The target is a bacterial SnoaL-like domain-containing protein. Its site combines an alanine-rich helix, strands bearing aromatic and aliphatic side chains, and a proline-rich loop.

Target sequence: MSLNAFDRLALADLVHLYASAVDDRRFDDVVELFTETAELRLPDPPRSLEPVHRHHGRDGVRAAMAALAAVNRTEHAIVGEVYAARDDDSDYALGRITCIAHHWSVSGEQITDLVWHLRYDDEYLRTRAGWRIHGRALTINAIETRSVRRLRGRP

Starting nanobody sequence: QVQLVESGGGMVQPGGSLRLSCAASGFTIKDYAMHWVRRAPGKGPEWVSTIAGEGDDTYYADSVKGRFTISRDNAKNTLYLQMNSLKPEDTALYYCAKNGEFFILYPLSLDYWGQGTQVTVSS

Predicted starting complex, target first:
């Protein structure tokens, strides 16, 4: 399993750009990080922590991003990244990404953090425009709910 | 008890317009993200649009962007979908839906659904 240093850096940029764009609610930017035929597979908590729902193509990704409208802020902390070549194909790569995702909600005076400890199993394709996410399967390892004292508001 | 009741569907010609309504009871609509989802004959459910629970942020599927507008009237506790420039491929049963207690990345797994209202765009 061997990726050159430039490809590893480009894949890392792609993964961190996803987190940044999602947390900034720049959802058109998020969609552009995927191939046009990408598949995003998502869990159905609390019923299933496994990736049981399939979101096809860019409209599928946009639908998944629109769900974030349900919470006031998010923070996707990327805490682990492992990349590998797939079958010696230099235009195809795999990733195992560890993320701690915070979902903050305000209801009256109560502020709640719904924390997902999760793993992405990623497939990446090199396109003419650079590396893109071609598949992302999200598995939740654990869910925590926390009380929050203060959440920075939006202007 | 949470209820969502859609109305405003009907038959229109291509290029026409319709406004769907979703009357909510048992909760305050402004406190939740609200969604429109449709199911065309012989197809699975498809996300159409979402409006945030806080503020004015709106989101649309690429197939409807520029033609459909989601909105709500918090005083009437009602969600709307203004549909313009309708096409035969917009023919579907349209549902409104509400997020629940858990954050869900798949809008089609939402806690509460309305009964739906039929939109038919005939050529």
């Amino acid at each position: 399993m061997s990726l050159n240093a430039f490809d590893r850096l480009a894949l890392a940029d792609l993964v961190h750009l996803y987190a940044s764009a999602v947390d900034d609610r720049r959802f058109d930017d998020v969609v552009e990080l995927f191939t046009e035929t990408a598949e995003l597979r998502l869990p159905d908590p609390p019923r299933s922590l496994e990736p049981v729902h399939r979101h096809h193509g860019r409209d599928g990704v946009r639908a998944a991003m629109a769900a974030l409208a349900a919470v006031n802020r998010t923070e996707h902390a990327i805490v682990g990244e492992v990349y590998a070549a797939r079958d010696d194909d230099s235009d195809y790569a795999l990733g195992r990404i560890t993320c701690i995702a915070h979902h903050w909600s305000v209801s009256g005076e109560q502020i709640t953090d719904l924390v997902w400890h999760l793993r992405y199993d990623d497939e990446y394709l090199r396109t003419r425009a650079g590396w893109r996410i071609h598949g992302r399967a999200l598995t939740i390892n654990a869910i925590e709910t926390r009380s929050v004292r203060r959440l920075r508001g939006r202007p | 008890q949470v209820q969502l009741v859609e109305s405003g569907g009907g038959m229109v010609q291509p290029g026409g317009s319709l406004r769907l309504s979703c009357a909510a009871s048992g909760f305050t609509i402004k406190d939740y993200a609200m969604h429109w989802v449709r199911r065309a004959p012989g197809k699975g459910p498809e996300w159409v649009s979402t409006i945030a629970g806080e503020g004015d942020d709106t989101y649309y599927a690429d197939s409807v962007k520029g033609r459909f507008t989601i909105s709500r009237d918090n005083a009437k506790n009602t969600l709307y979908l203004q549909m313009n420039s309708l096409k035969p491929e917009d023919t579907a049963l349209y549902y409104c839906a509400k997020n629940g207690e858990f954050f869900i990345l798949y809008p089609l797994s939402l806690d509460y659904w309305g009964q739906g209202t039929q939109v038919t765009v005939s050529s």

All structures and changes in binding described here are computed, and none has been checked by experiment. Residues are numbered sequentially along each chain, not by an antibody scheme.

At the start, the binder's CDR2 and framework Trp47 lie against the target helix around Ala66, while CDR3 reaches target Pro46, His53, Leu114 and Trp116. Each candidate is made from the best design so far, called the parent.

## Candidate 1: A33Y + L105Y

The A33Y + L105Y variant is predicted to be less able to bind the target. In the parent, CDR1 Ala33 rests on target Ala69 and Ala70, and CDR3 Leu105 on target Leu42 and Trp116. Tyrosine may be too bulky at either spot, but the variant cannot be placed reliably. The parent stays.

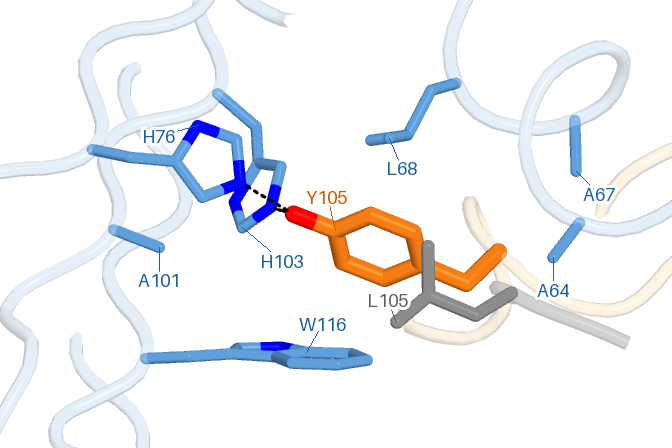
L105Y near target Leu68, His103 and Trp116, with the old side chain gray, the new one orange and target residues blue. Throughout, dashed lines are the polar contacts of just the one model drawn; the discussion ignores those that don't recur across predictions.

## Candidate 2: E101P + Y106I

For E101P + Y106I, modelled binding is stronger than the parent's. In CDR3, Glu101 has no steady contact, whereas proline grazes target Pro45 and Pro46. Position 106 trades target His53 and His55 for Ala63, and some binder contacts with the helix lapse elsewhere. Proline may stiffen the loop, though either substitution could supply the gain. Both carry forward.

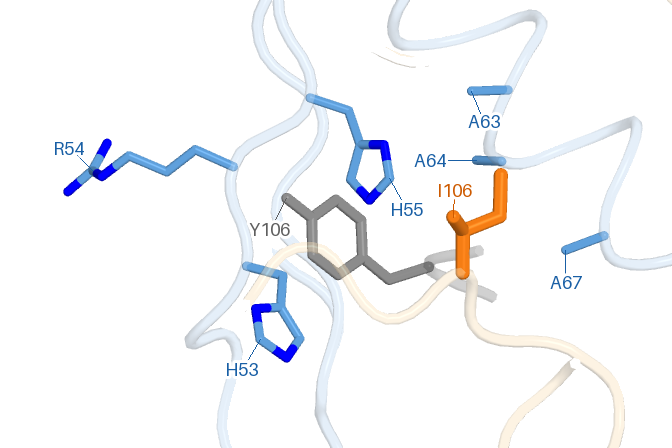
Y106I with target His53, His55 and Ala63.

## Candidate 3: Y59F

Set against the parent, Y59F shows superior predicted binding. This CDR2 ring lies against target Phe27, Ala66 and Ala69 before and after, so the contacts do not explain the gain. Shedding the hydroxyl plausibly suits such a nonpolar patch. Phe59 is kept.

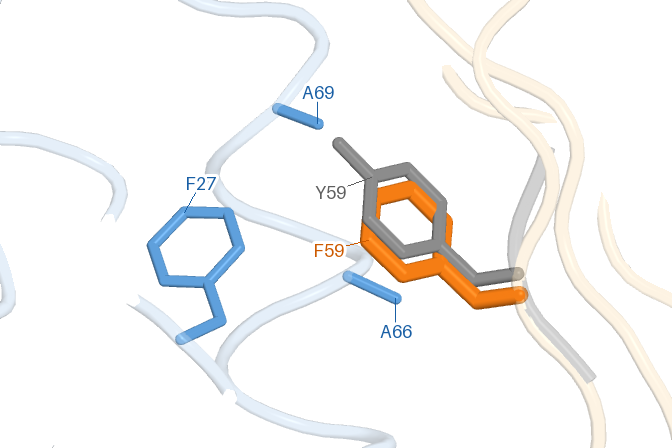
Y59F with target Phe27, Ala66 and Ala69.

## Candidate 4: F59Y + F102I

Following F59Y + F102I, the binder is expected to bind far more weakly, and no dependable complex emerges. Besides restoring the hydroxyl at 59, this removes a CDR3 ring that covers target Pro45, Pro46, Leu114 and Ile143. Branched isoleucine may be a poor replacement for that flat face. Neither substitution is kept.

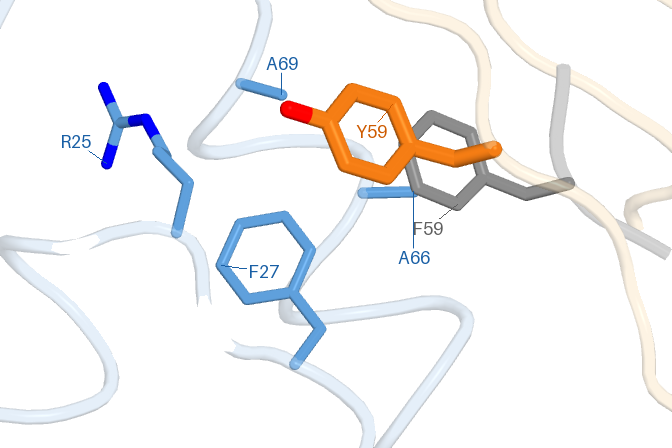
F59Y with target Arg25, Phe27, Ala66 and Ala69.

## Candidate 5: E54T + S109K

E54T + S109K is predicted to leave the binder much less able to bind. CDR2 position 54 exchanges a light touch on target Asn72 for a backbone hydrogen bond to Arg154. CDR3 Ser109 brushes target Asp44, Arg47 and His53, while lysine brushes only Asp44. Binder Phe103 gains target His103, but binder Ala52 and Leu108 lose target Ala70 and His53, respectively. Those losses may outweigh the new contacts, and the parent stays.

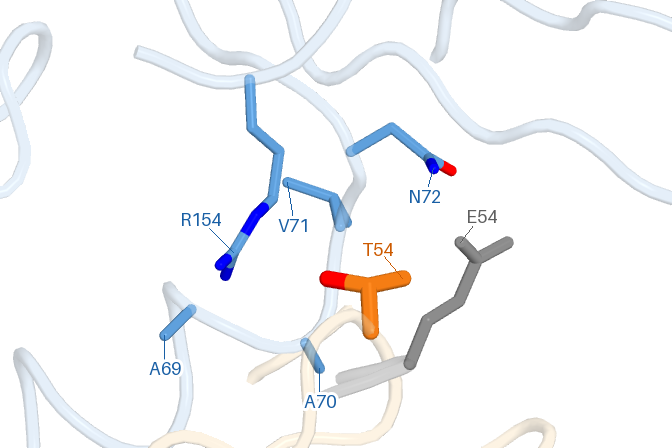
E54T with target Asn72 and Arg154.

## Candidate 6: F59M + N99M

For F59M + N99M, computed binding is far weaker than the parent's. Flexible methionines replace both the ring beside target Phe27 and CDR3 Asn99, which skims target Ala67. Without a trustworthy model of the complex, the cause remains open. Both are dropped.

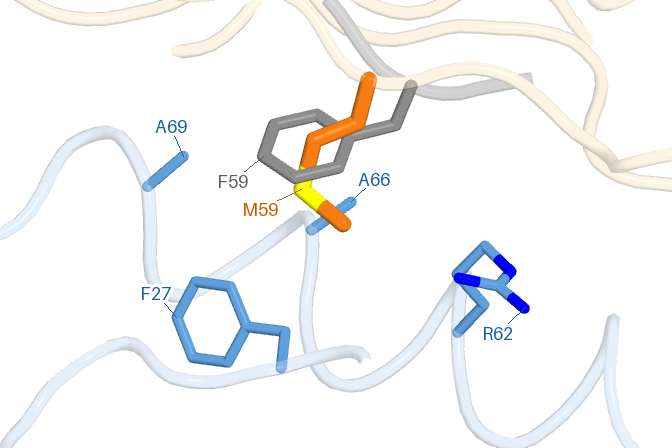
F59M with target Phe27, Arg62, Ala66 and Ala69.

## Candidate 7: F59Y + N99Q + L110F

Compared with the parent, F59Y + N99Q + L110F has far inferior predicted binding and no settled placement. The hydroxyl returns beside target Phe27, the amide near target Ala67 lengthens, and CDR3 Leu110, which has no steady contact, grows. These effects cannot be separated, and none of the three is kept.

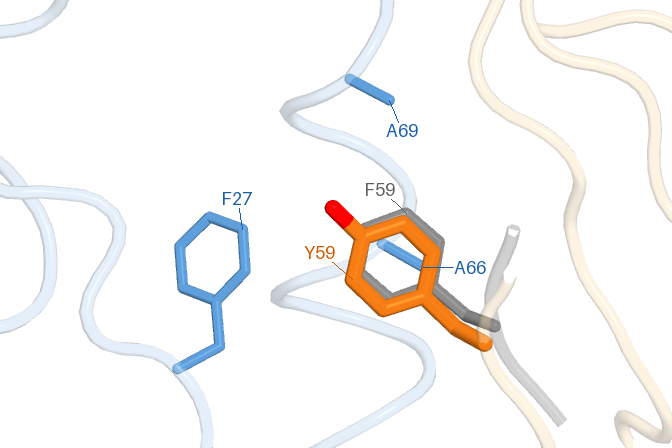
F59Y with target Phe27, Ala66 and Ala69.

## Candidate 8: F59Y + F102L

After F59Y + F102L, the binder is modelled as binding far more weakly, in an uncertain position. Leucine keeps position 102 hydrophobic, so the result hints that target Pro45 and Pro46 prefer an aromatic partner, as prolines often do. F59Y again confounds that reading. The parent stays.

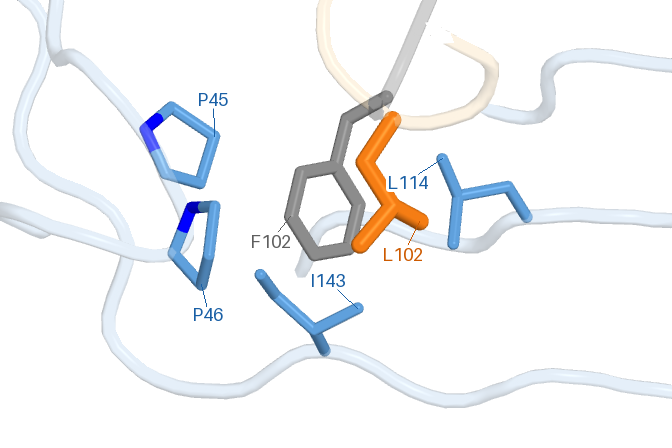
F102L with target Pro45, Pro46, Leu114 and Ile143.

## Candidate 9: F103M

The F103M variant is predicted to be about as able to bind as the parent. Here CDR3 Phe103 only grazes target Ala67, Val71 and Ser105, while methionine settles against target Asp44. The ring apparently contributes little in this parent, which is retained.

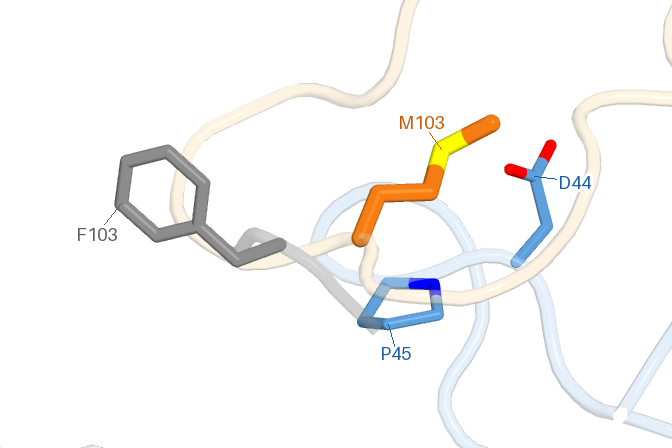
F103M near target Asp44 and Pro45, with the old binder laid onto the new pose.

## Candidate 10: N99Y

For N99Y, expected binding is far weaker than the parent's. Binder Asn99 just reaches target Ala67, and the tyrosine variant has no reliable placement. As the only substitution, it suggests there is little room for a ring beside the helix. Asn99 stays.

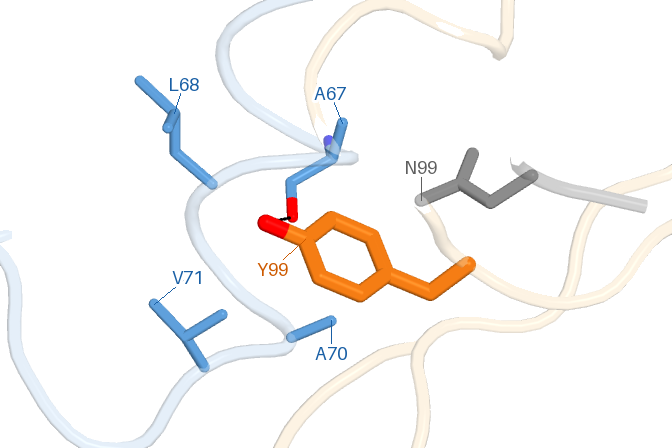
N99Y with target Ala67, Leu68, Ala70 and Val71.

## Candidate 11: D57L + F102Y

Set against the parent, D57L + F102Y has superior computed binding. CDR2 Asp57 has no steady partner, whereas leucine lightly meets target Ala69 and Arg154. Binder Tyr102 keeps target Leu114 but loses the packing on Pro45, Pro46 and Ile143 in this model. The contacts therefore offer no clear explanation, and neither substitution can take sole credit. Both carry forward.

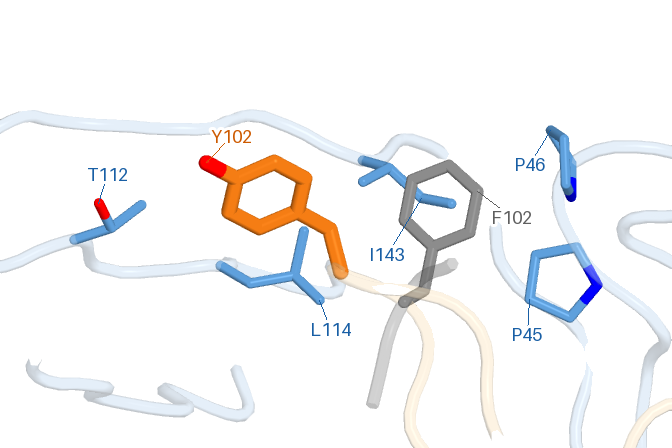
F102Y with target Pro45, Pro46, Leu114 and Ile143.

## Candidate 12: F59Y + F103G + P107S

Following F59Y + F103G + P107S, the binder is predicted to bind more strongly. Binder Tyr59 keeps the same partners, and position 103 swaps a faint contact with target Leu114 for faint ones with the helix. In CDR3, Pro107 merely brushes target Asp44, but serine hydrogen-bonds to it.

Binder Pro101 now rests on target Pro46, and binder Ile106 gains packing and a backbone hydrogen bond with target His53. Glycine and serine may free the loop to seat itself better, offsetting any cost of the hydroxyl at 59. All three carry forward.

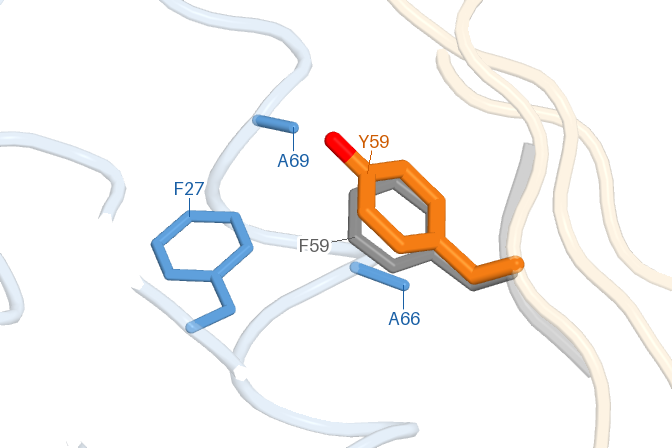
F59Y with target Phe27, Ala66 and Ala69.

## Candidate 13: E54P + Y59R

E54P + Y59R is expected to leave the binder much less able to bind, with no convincing bound arrangement. Binder Glu54 only skims target Arg154, but proline could distort CDR2. Arginine would bring charge to the nonpolar patch of target Phe27, Ala66 and Ala69. Either could be responsible, and both are dropped.

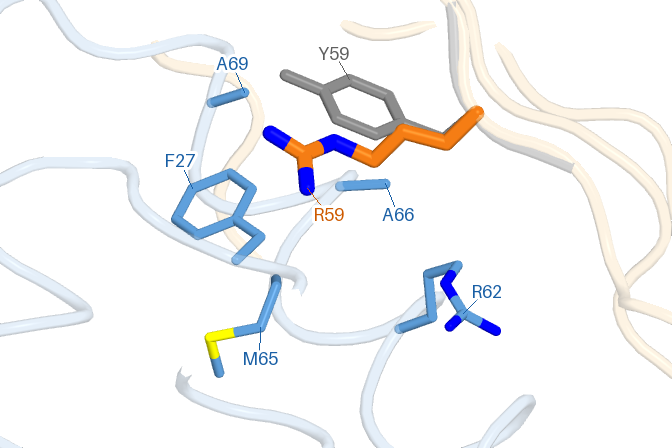
Y59R near target Phe27, Arg62 and Ala66, with the variant laid onto the parent's pose.

## Candidate 14: T50W + I104N + I106Q

For T50W + I104N + I106Q, modelled binding is far weaker than the parent's. CDR2 Thr50 sits on target Ala66, while tryptophan also reaches Phe27, Ala63, Met65 and Ala69 and hydrogen-bonds to the target's Arg62 backbone. However, the binder shifts, and its His35, Ala52 and Tyr59 lose helix contacts.

CDR3 Ile104 nestles among target Leu68, Val71, His103, Leu114 and Trp116, whereas asparagine only grazes Pro45 and Trp116. Binder position 106 leaves target His53 for Trp116. Losing the isoleucine contacts probably costs more than tryptophan adds. The parent stays.

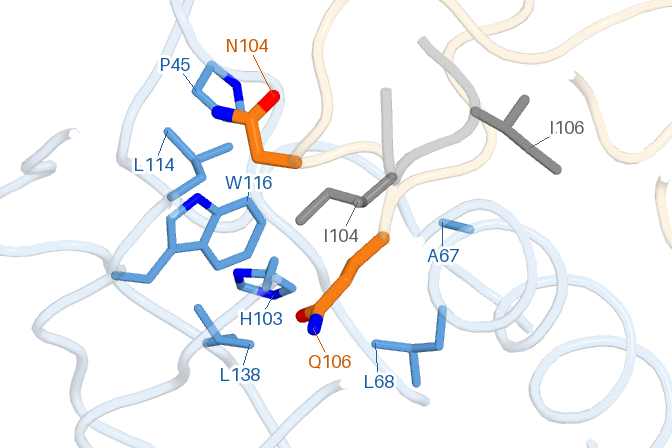
I104N + I106Q with target Pro45, Leu68, His103, Leu114 and Trp116.

## Candidate 15: N99D + P101E

Compared with the parent, N99D + P101E shows far inferior predicted binding, and its contacts cannot be assigned. In the parent, Asn99 hydrogen-bonds to the backbone of target Ala67, and Pro101 lies against target Pro46. Aspartate lacks the amide's hydrogen-bond donor, and both new charges may be costly on this largely nonpolar surface. Neither is kept.

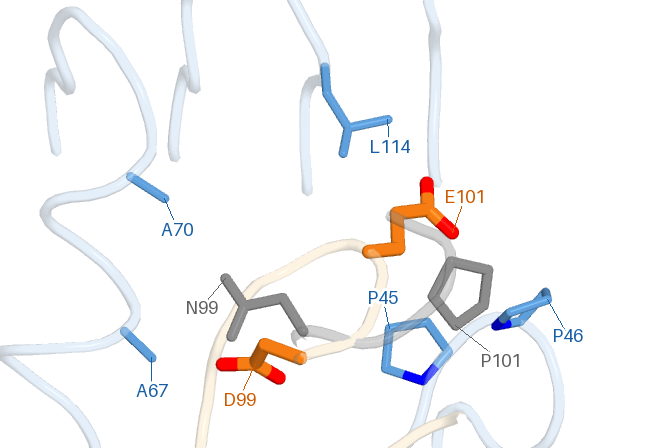
N99D + P101E with target Pro45, Pro46 and Ala67.

## Candidate 16: S109G

After S109G, the binder is computed to bind far more weakly and cannot be positioned with confidence. Binder Ser109 only brushes target Asp44 and Arg47, too little to explain the loss. Glycine may loosen CDR3 here. Ser109 stays.

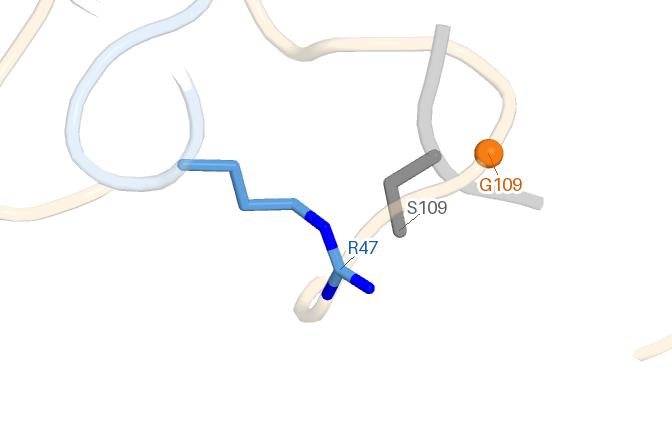
S109G with target Arg47.

## The resulting design

The best design is candidate 12, predicted to bind far better than the start and modelled with a confident interface. It carries D57L + E101P + F102Y + F103G + Y106I + P107S, with position 59 back to tyrosine.

Final sequence: QVQLVESGGGMVQPGGSLRLSCAASGFTIKDYAMHWVRRAPGKGPEWVSTIAGEGDLTYYADSVKGRFTISRDNAKNTLYLQMNSLKPEDTALYYCAKNGPYGILISLSLDYWGQGTQVTVSS

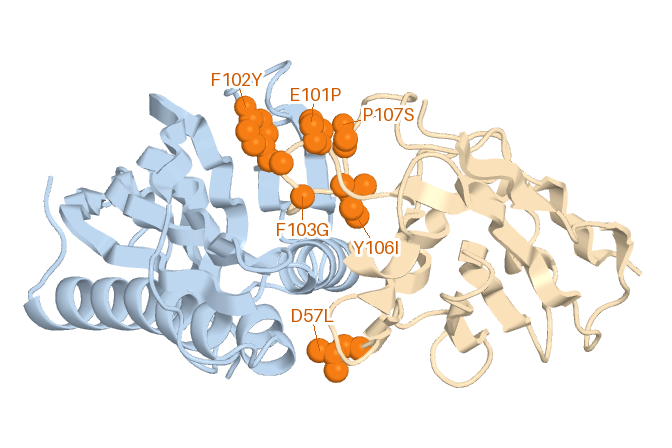
The final complex, with the target pale blue, the binder pale orange and side chains that differ from the start as orange spheres.

The predictions favor a binder whose CDR3 covers the target's nonpolar surface. That means an aromatic ring at 102, where the final tyrosine meets target Pro45, Pro46, Leu114 and Ile143, and aliphatic side chains at 104 and 105 against target Trp116. Around these, binder Pro101, Ile106 and Ser107 engage target Pro46, His53 and Asp44, respectively, though none was tested alone. Position 103 needs no large side chain.

Along the target helix, the predictions favor a small amide at binder position 99 and an aromatic ring at 59. Phenylalanine wins the only isolated comparison there, but tyrosine also serves. They argue against a bulky ring at 99 and glycine at 109. Less certainly, because the substitutions came in groups, they also disfavor charge at 59, 99, 101 or 109, aliphatic side chains at 102, and polar ones at 104 and 106.